Minibinder replacements against a DUF3052 family protein

The target is a DUF3052 family protein from a Thermoleophilaceae bacterium.

Target sequence: MASNRDYSGRTTVQKLGVKPDQRLEVAGDVGTGLRREVKDVIGRGLVRSGALDGAVVLVESLEEGHAALERYRPRLRDDGYLWVVTRKRGHEAYVGQMQLIPLAKRLGLIDNKTCSIDGERSGIRFVIPRAMRGAGEASAAA

Starting binder sequence: QALSPEERADFKEELKKKRDYYEYEFEHGVPLPGPEGAEVLEGAEEMMEEVAETLALYDALDAQ

Structure prediction before any mutation:
Amino acid sequence: MASNRDYSGRTTVQKLGVKPDQRLEVAGDVGTGLRREVKDVIGRGLVRSGALDGAVVLVESLEEGHAALERYRPRLRDDGYLWVVTRKRGHEAYVGQMQLIPLAKRLGLIDNKTCSIDGERSGIRFVIPRAMRGAGEASAAA
Amino acid sequence: QALSPEERADFKEELKKKRDYYEYEFEHGVPLPGPEGAEVLEGAEEMMEEVAETLALYDALDAQ
């Protein structure tokens, strides 16, 4: 009987919604062994450019969080996801995830999930709101 | 980078709604559905603490 690595009965890659054949980018130290587990599930190499089904990105400051949102938003497919991974409270590089939300909204992203990655890291998932899909929010020459 | 006072006031109201969503999930073990609903797969109590922390931060900024 395999030991449960998380408390919900799901593996971390399952909680993140990683699926076979997704075009995913992973940046930074997102969790011990998580990069390898993601690659195993998607069955392909990670991408570094182009359209994304998803991204999983560690940030260590609010400024890095904003930069990540700006970097990945234009590459997401309409049904794609951006997981921003942060260190938990108590860590030197802790970032309060709630503070990312207003900046994400300016860029046309809303949060719709959070999860614990491991003992040191949490993730918050940003997606394109259904009302904005097909409308090209980022292309509206804001 | 920093929110304007108006943006901060708007987001504080959003945070209070998120607190209700996290509290519901903590108490019932399932997420409360909604148009901007956030699903907490694990750690609802931690998210409640982050909301409280962020509200306290914004209250302190408003008092300056």

All structures and outcomes here are model predictions, and none has been checked by experiment.

Mutant 1. K18G. Lys18, in the binder's first helix, rests against the target's Ile101 and forms a salt bridge with its Asp111. With this replacement, predicted affinity falls sharply, and the starting design remains the current lead. The model cannot place the mutant reliably, so its contacts are unknown. Glycine removes the side chain and also favors helices poorly, and the two losses probably compound.

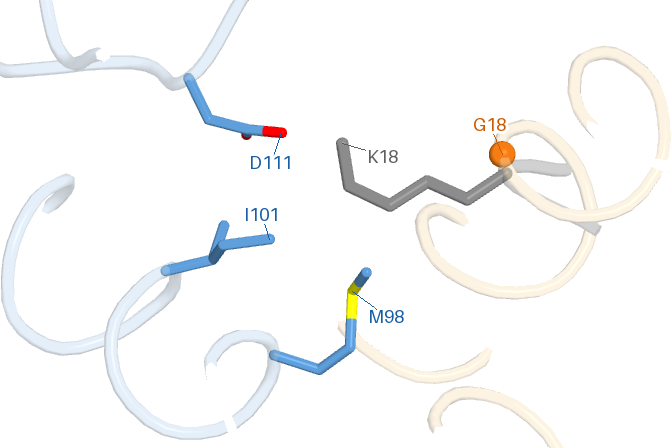
K18G beside the target's Met98, Ile101 and Asp111, with the old side chain in gray, the new one in orange and target residues in blue. In every panel, a dashed line is a polar contact in that particular model; some don't hold up in repeat predictions, and the text doesn't count them.

Mutant 2. E7Y+E50M. Glu7, in the first helix, pairs with the target's Arg106. Glu50, in the second helix, lies against the target's Tyr94 and hydrogen-bonds to its Gln97 backbone. Provided both replacements are present, the binder's hold is expected to loosen, so neither is kept. In a shifted pose, Tyr7 leans on the target's Pro102, and Met50 on its Gln97 and Met98. Both positions trade a polar interaction for nonpolar contact, and either trade could explain the decline.

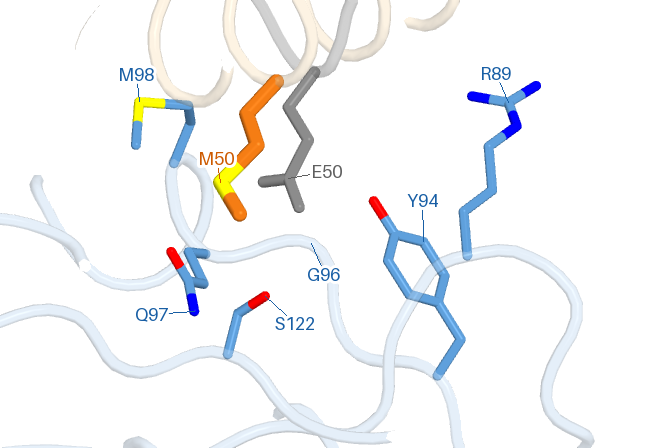
E50M with the target's Tyr94, Gly96, Gln97 and Met98.

Mutant 3. E7D+L57V. Glu7 makes its salt bridge to the target's Arg106, while Leu57, in the second helix, only grazes the target's Gln99. Logged E7D+L57V. Predicted affinity: worsened, and the pair is dropped. Neither new residue keeps a stable contact. Aspartate retains the charge but seems too short to reach the arginine, although valine, which suits a helix less well than leucine, may share the blame.

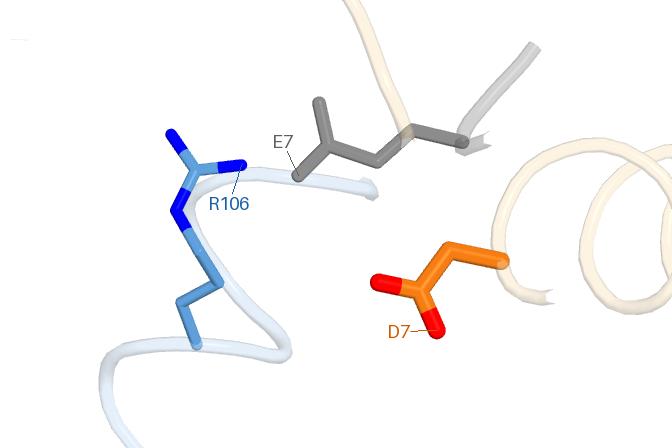
E7D and the target's Arg106.

Mutant 4. A2E+G43N. Ala2, near the binder's N-terminus, brushes the target's Arg106. Gly43, in the loop between the helices, has no lasting contact. A2E+G43N leaves the modelled hold tighter, and this mutant becomes the current lead. The pose shifts, and Glu2 makes a backbone hydrogen bond with Arg106. Asn43 hydrogen-bonds to the target's Thr114 and nestles against that residue and Cys115. A small amide plausibly suits this target strand, offering both a polar group and close contact, but its effect is not separated from that of Glu2.

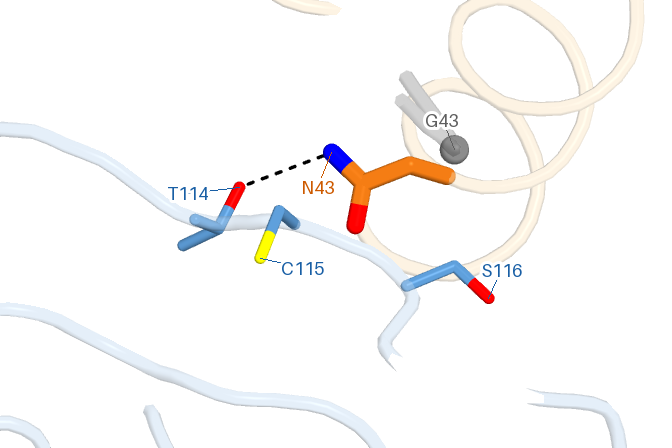
G43N with the target's Thr114, Cys115 and Ser116.

Mutant 5. K18P+V30I. The binder's Lys18 now touches the target's Met98 and Ile101 and still pairs with its Asp111. Val30, in the loop, has no regular partner. As long as these replacements are included, the binder is predicted to underperform the current lead, and both are discarded. Neither Pro18 nor Ile30 engages the target. The pose shifts, and the binder's Arg19 and Tyr21 reach Asp111, while its Tyr22 and Asn43 lose their hydrogen bonds to the target's Thr114. Proline lacks a backbone NH and probably distorts the helix, making it the likelier cause.

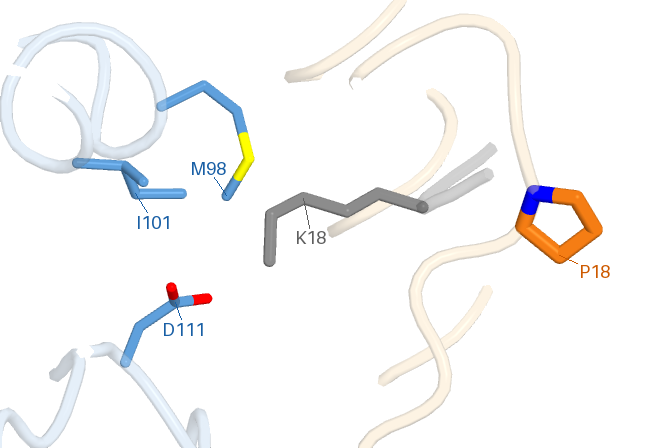
K18P with the target's Met98, Ile101 and Asp111.

Mutant 6. E42F+M47F. Glu42, in the loop, just skims the target's Lys88, and Met47, in the second helix, sits against its Thr114. The binder is modified at both sites, and its computed affinity drops steeply, so the current lead stands. Phe42 meets the target's Lys15 and Cys115, and Phe47 its Met98. As the pose moves, the binder's Glu39 loses a salt bridge to Lys15, and its Tyr22 loses the hydrogen bond to Thr114. The rigid rings may be too bulky here, and removing an acid near lysines could add to the cost.

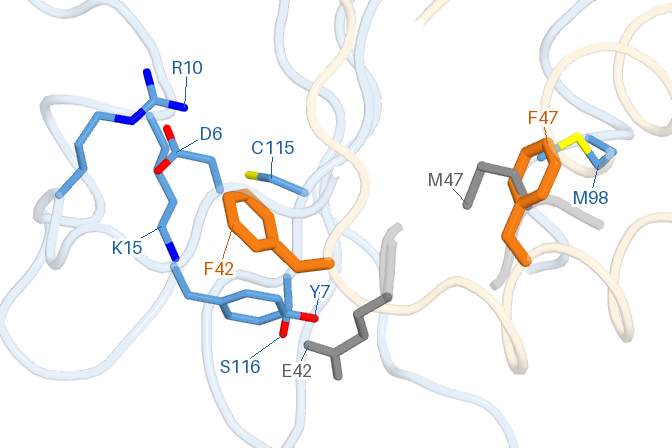
E42F+M47F, with the old binder laid onto the new pose, near the target's Lys15, Met98, Cys115 and Ser116.

Mutant 7. E49W+V51M. In the second helix, Glu49 lies along the target's Arg89 and forms a salt bridge with it, while Val51 touches the target's Met98. Provided this pair is present, the predicted hold will weaken, and it is not carried forward. Trp49 still contacts Arg89, and Met51 still contacts Met98. The lost charge pairing is a plausible cause, since tryptophan can cover an arginine but cannot neutralize it. The larger side chain at 51 may also matter.

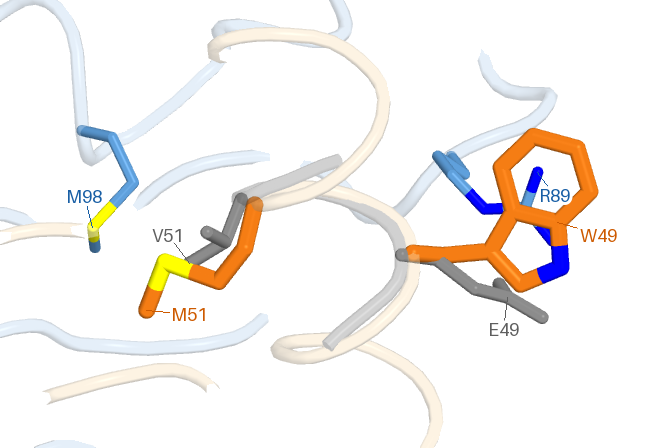
E49W+V51M with the target's Arg89 and Met98.

Mutant 8. E50D. The binder's Glu50 touches the target's Arg89, Tyr94 and Gly96 and hydrogen-bonds to its Gln97 backbone. Logged E50D. Predicted affinity: improved, making this the current lead. Asp50 tucks against the target's Gly96 and Met98 and bonds to the backbone of both Gln97 and Met98. These two residues begin a target helix, where backbone NH groups are typically exposed, and the shorter acid appears well placed to cap them. The gain belongs to this replacement alone, and it comes even though the binder's Glu46 loses its salt bridge to the target's Lys88.

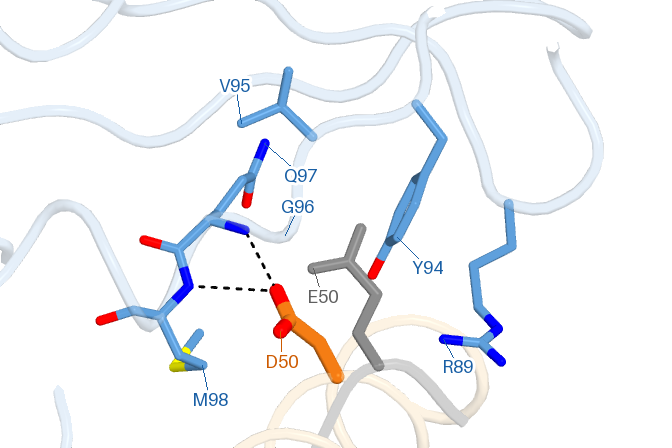
E50D with the target's Tyr94, Gly96, Gln97 and Met98.

Mutant 9. E14D+E36D. Glu14, in the first helix, pairs with the target's Lys105 but also lies near its like-charged Asp111. Glu36, in the loop, makes glancing contact with the target's Arg10. E14D+E36D leaves the computed hold about as it was, and the current lead is retained. Both aspartates fall out of steady contact, and the pose shifts. At position 14, losing an attraction and a repulsion together may roughly cancel.

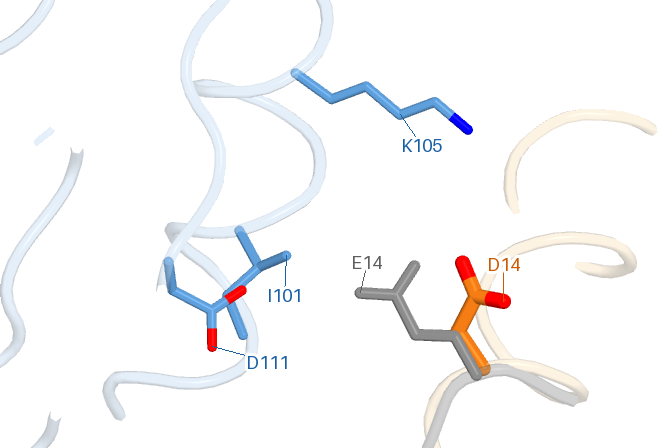
E14D with the target's Ile101, Lys105 and Asp111.

Mutant 10. D50E+E53I. The binder's Asp50 bonds to the backbone of the target's Gln97 and Met98. Glu53, a helical turn further on, pairs with the target's Arg89 and hydrogen-bonds to its Tyr94. As long as both replacements are included, the binder is expected to track the current lead closely, and they are not adopted. In a shifted pose, Glu50 gives up the backbone bonds and takes over the hydrogen bond to Tyr94, while Ile53 rests on Arg89. The binder's Glu42 gains a salt bridge to the target's Lys15. These changes may offset the loss of aspartate, or isoleucine may help in its own right.

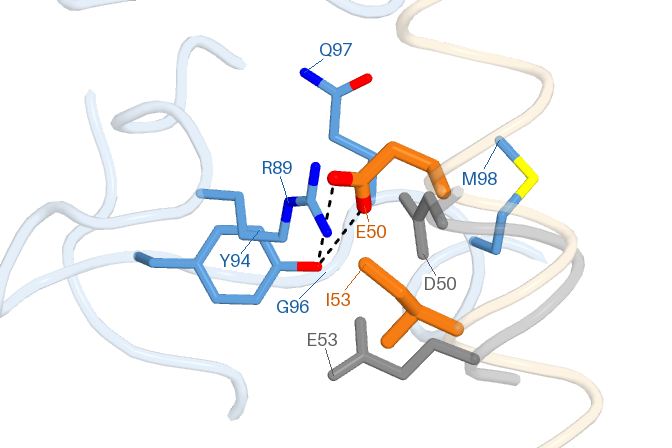
D50E+E53I with the target's Arg89, Tyr94, Gln97 and Met98.

Mutant 11. Y21H+E49P. Tyr21, in the first helix, has no consistent target contact, while Glu49 holds its salt bridge to the target's Arg89. With the binder modified this way, modelled affinity falls, and both replacements are set aside. The pose shifts, His21 finds no partner, and Pro49 touches Arg89 without any charge pairing. This resembles the tryptophan result and suggests a preference for an acid at 49, though proline may also disturb the second helix.

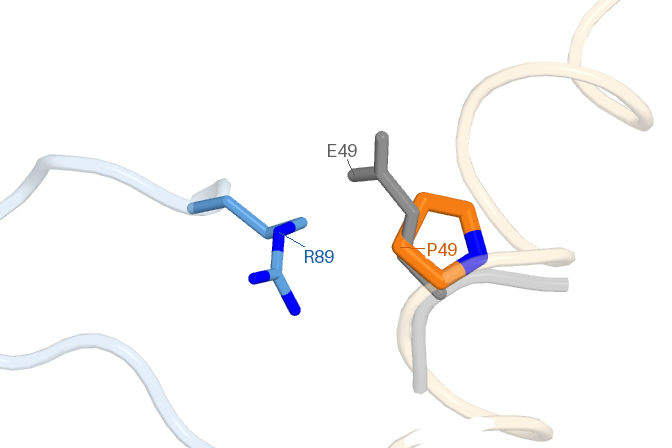
E49P and the target's Arg89.

Mutant 12. K17E+E46D. Lys17, in the first helix, does not engage the target. Glu46, in the second, lies against the target's Lys88 and Arg89 and bonds to the Arg89 backbone. Provided these replacements are present, the predicted hold will stay much the same, so the current lead is unchanged. Glu17 also has no partner, and Asp46 only grazes Arg89. The close contacts at 46 seem dispensable, perhaps because a negative charge remains near the basic residues.

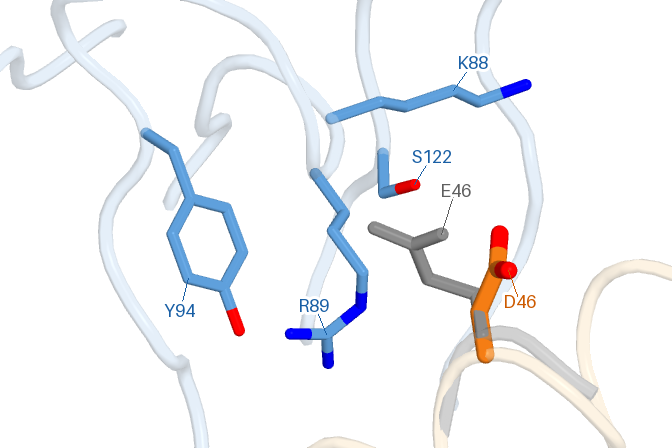
E46D with the target's Lys88, Arg89, Tyr94 and Ser122.

Mutant 13. Y24H. Tyr24, in the first helix, makes no persistent contact with the target. Logged Y24H. Predicted affinity: maintained, and tyrosine stays. His24 is likewise out of contact, which probably explains why the exchange matters so little.

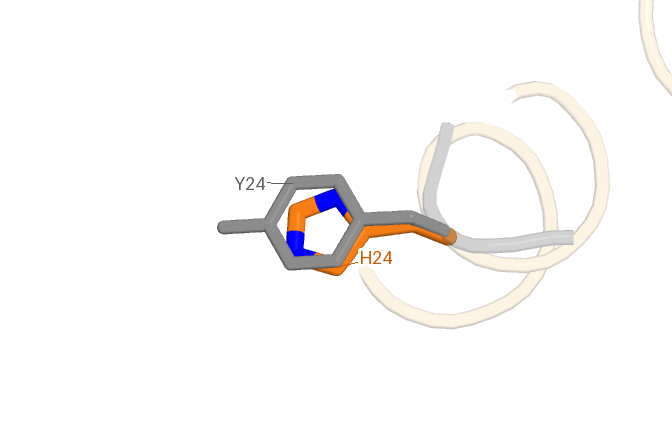
Y24H, with no target residue close enough to be drawn.

Mutant 14. K18V+Y22H. The binder's Lys18 touches the target's Met98 and Ile101 and pairs with its Asp111. Tyr22, a turn along the same helix, hydrogen-bonds to the target's Thr114. K18V+Y22H leaves the modelled hold roughly level with that of the current lead, which is kept. The binder adopts a different pose. Val18 lightly brushes the target's Gln97, Met98 and Ile101, while His22 settles on Ile101 and hydrogen-bonds to Asp111. Histidine appears to inherit the lysine's role. The salt bridge is therefore not indispensable, and the glycine and proline results may partly reflect damage to the helix.

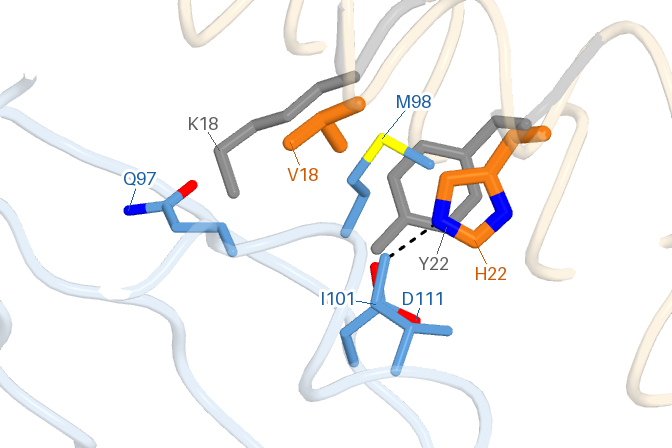
K18V+Y22H, with the old binder laid onto the new pose, near the target's Gln97, Met98, Ile101 and Asp111.

Mutant 15. A38L+E42D. Ala38 and Glu42 both lie in the loop, and neither has a stable target contact in the current lead. As long as this pair is included, the binder is predicted to outbind the current lead, and it takes that place. Leu38 leans on the target's Asn112. Asp42 pairs with the target's Lys15, touches its Cys115 and bonds to its Ser116 backbone. As the pose shifts, the binder's Glu39 makes backbone-to-backbone hydrogen bonds with Asn112 and Thr114, while its Glu2 and Tyr22 lose their hydrogen bonds. The two replacements probably seat the loop more firmly along the target strand, though their separate contributions are unknown.

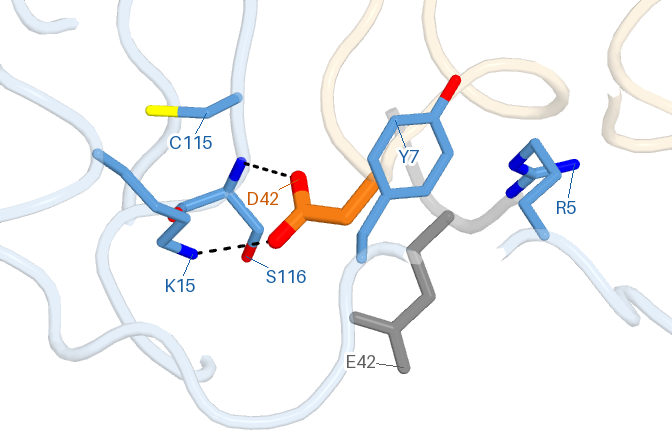
E42D, with the old binder laid onto the new pose, near the target's Lys15, Cys115 and Ser116.

Mutant 16. E25K+L57E. Glu25, in the first helix, faintly touches the target's Arg5, and Leu57 does the same with its Gln99. With these two modifications, computed affinity falls, and neither is retained. Lys25 skims the target's Arg5 and Tyr7, and Glu57 hydrogen-bonds to Gln99. Elsewhere, the binder's Glu39 gains a salt bridge to the target's Lys113, but its Glu46 loses one to Lys88. A positive charge near arginine may be unfavorable, as may the loss of leucine, but the contacts give no clear explanation.

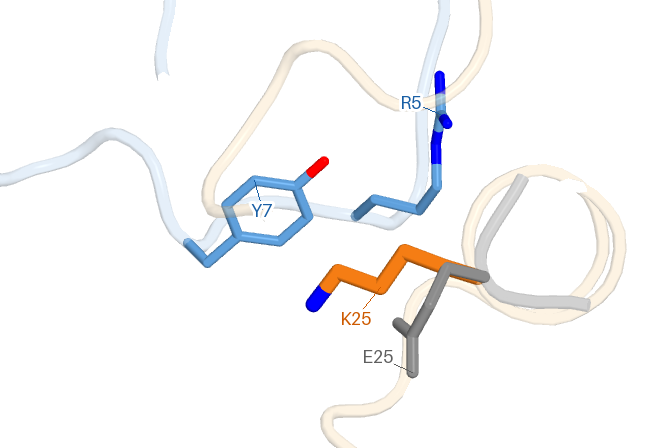
E25K with the target's Arg5 and Tyr7.

The best design overall is mutant 15, which carries A2E+A38L+E42D+G43N+E50D. It is predicted to bind far better than the starting design, and its interface is modelled with confidence.

Final binder sequence: QELSPEERADFKEELKKKRDYYEYEFEHGVPLPGPEGLEVLDNAEEMMEDVAETLALYDALDAQ

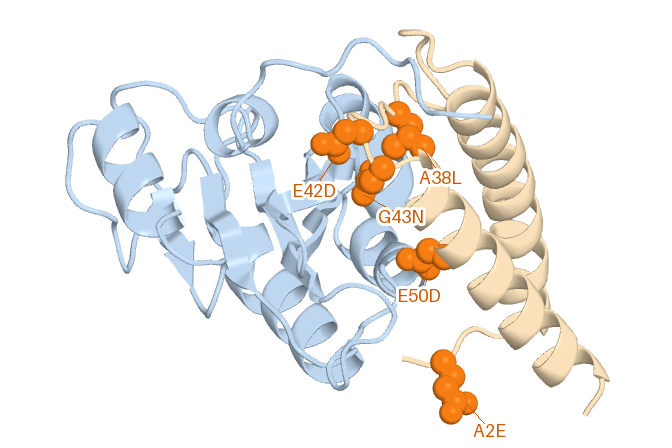
The whole final complex, with the target in pale blue, the binder in pale orange and the side chains that differ from the start as orange spheres.

The predictions favor a binder that covers the target's nonpolar patch at Met98, Ile101 and Pro102. The binder's Phe11 contacts the whole patch, with Leu3 at Pro102 and Leu15, Val51 and Thr54 around Met98. Beside this patch, they favor a short acid at binder position 50 to meet the backbone of the target's Gln97 and Met98, the only gain traced to a single replacement.

Along the target strand from Asn112 to Ser116, the favored loop pairs its backbone through binder residues 39 and 41. It carries leucine at 38, a short acid at 42 for the target's Lys15, and asparagine at 43 for its Thr114 and Cys115. Around the rim, the models favor glutamate at binder position 7 for the target's Arg106 and at 49 for its Arg89. They also favor a partner for the target's Asp111, either the binder's Lys18 or, in another pose, His22. Binder positions 14, 17, 24, 36, 46 and 53 appear more tolerant of the changes tried.

The predictions argue against glycine or proline at binder position 18, proline at 49, and phenylalanines at 42 and 47 together. They also discourage giving up the salt bridges at 7 and 49, although that evidence comes only from paired replacements.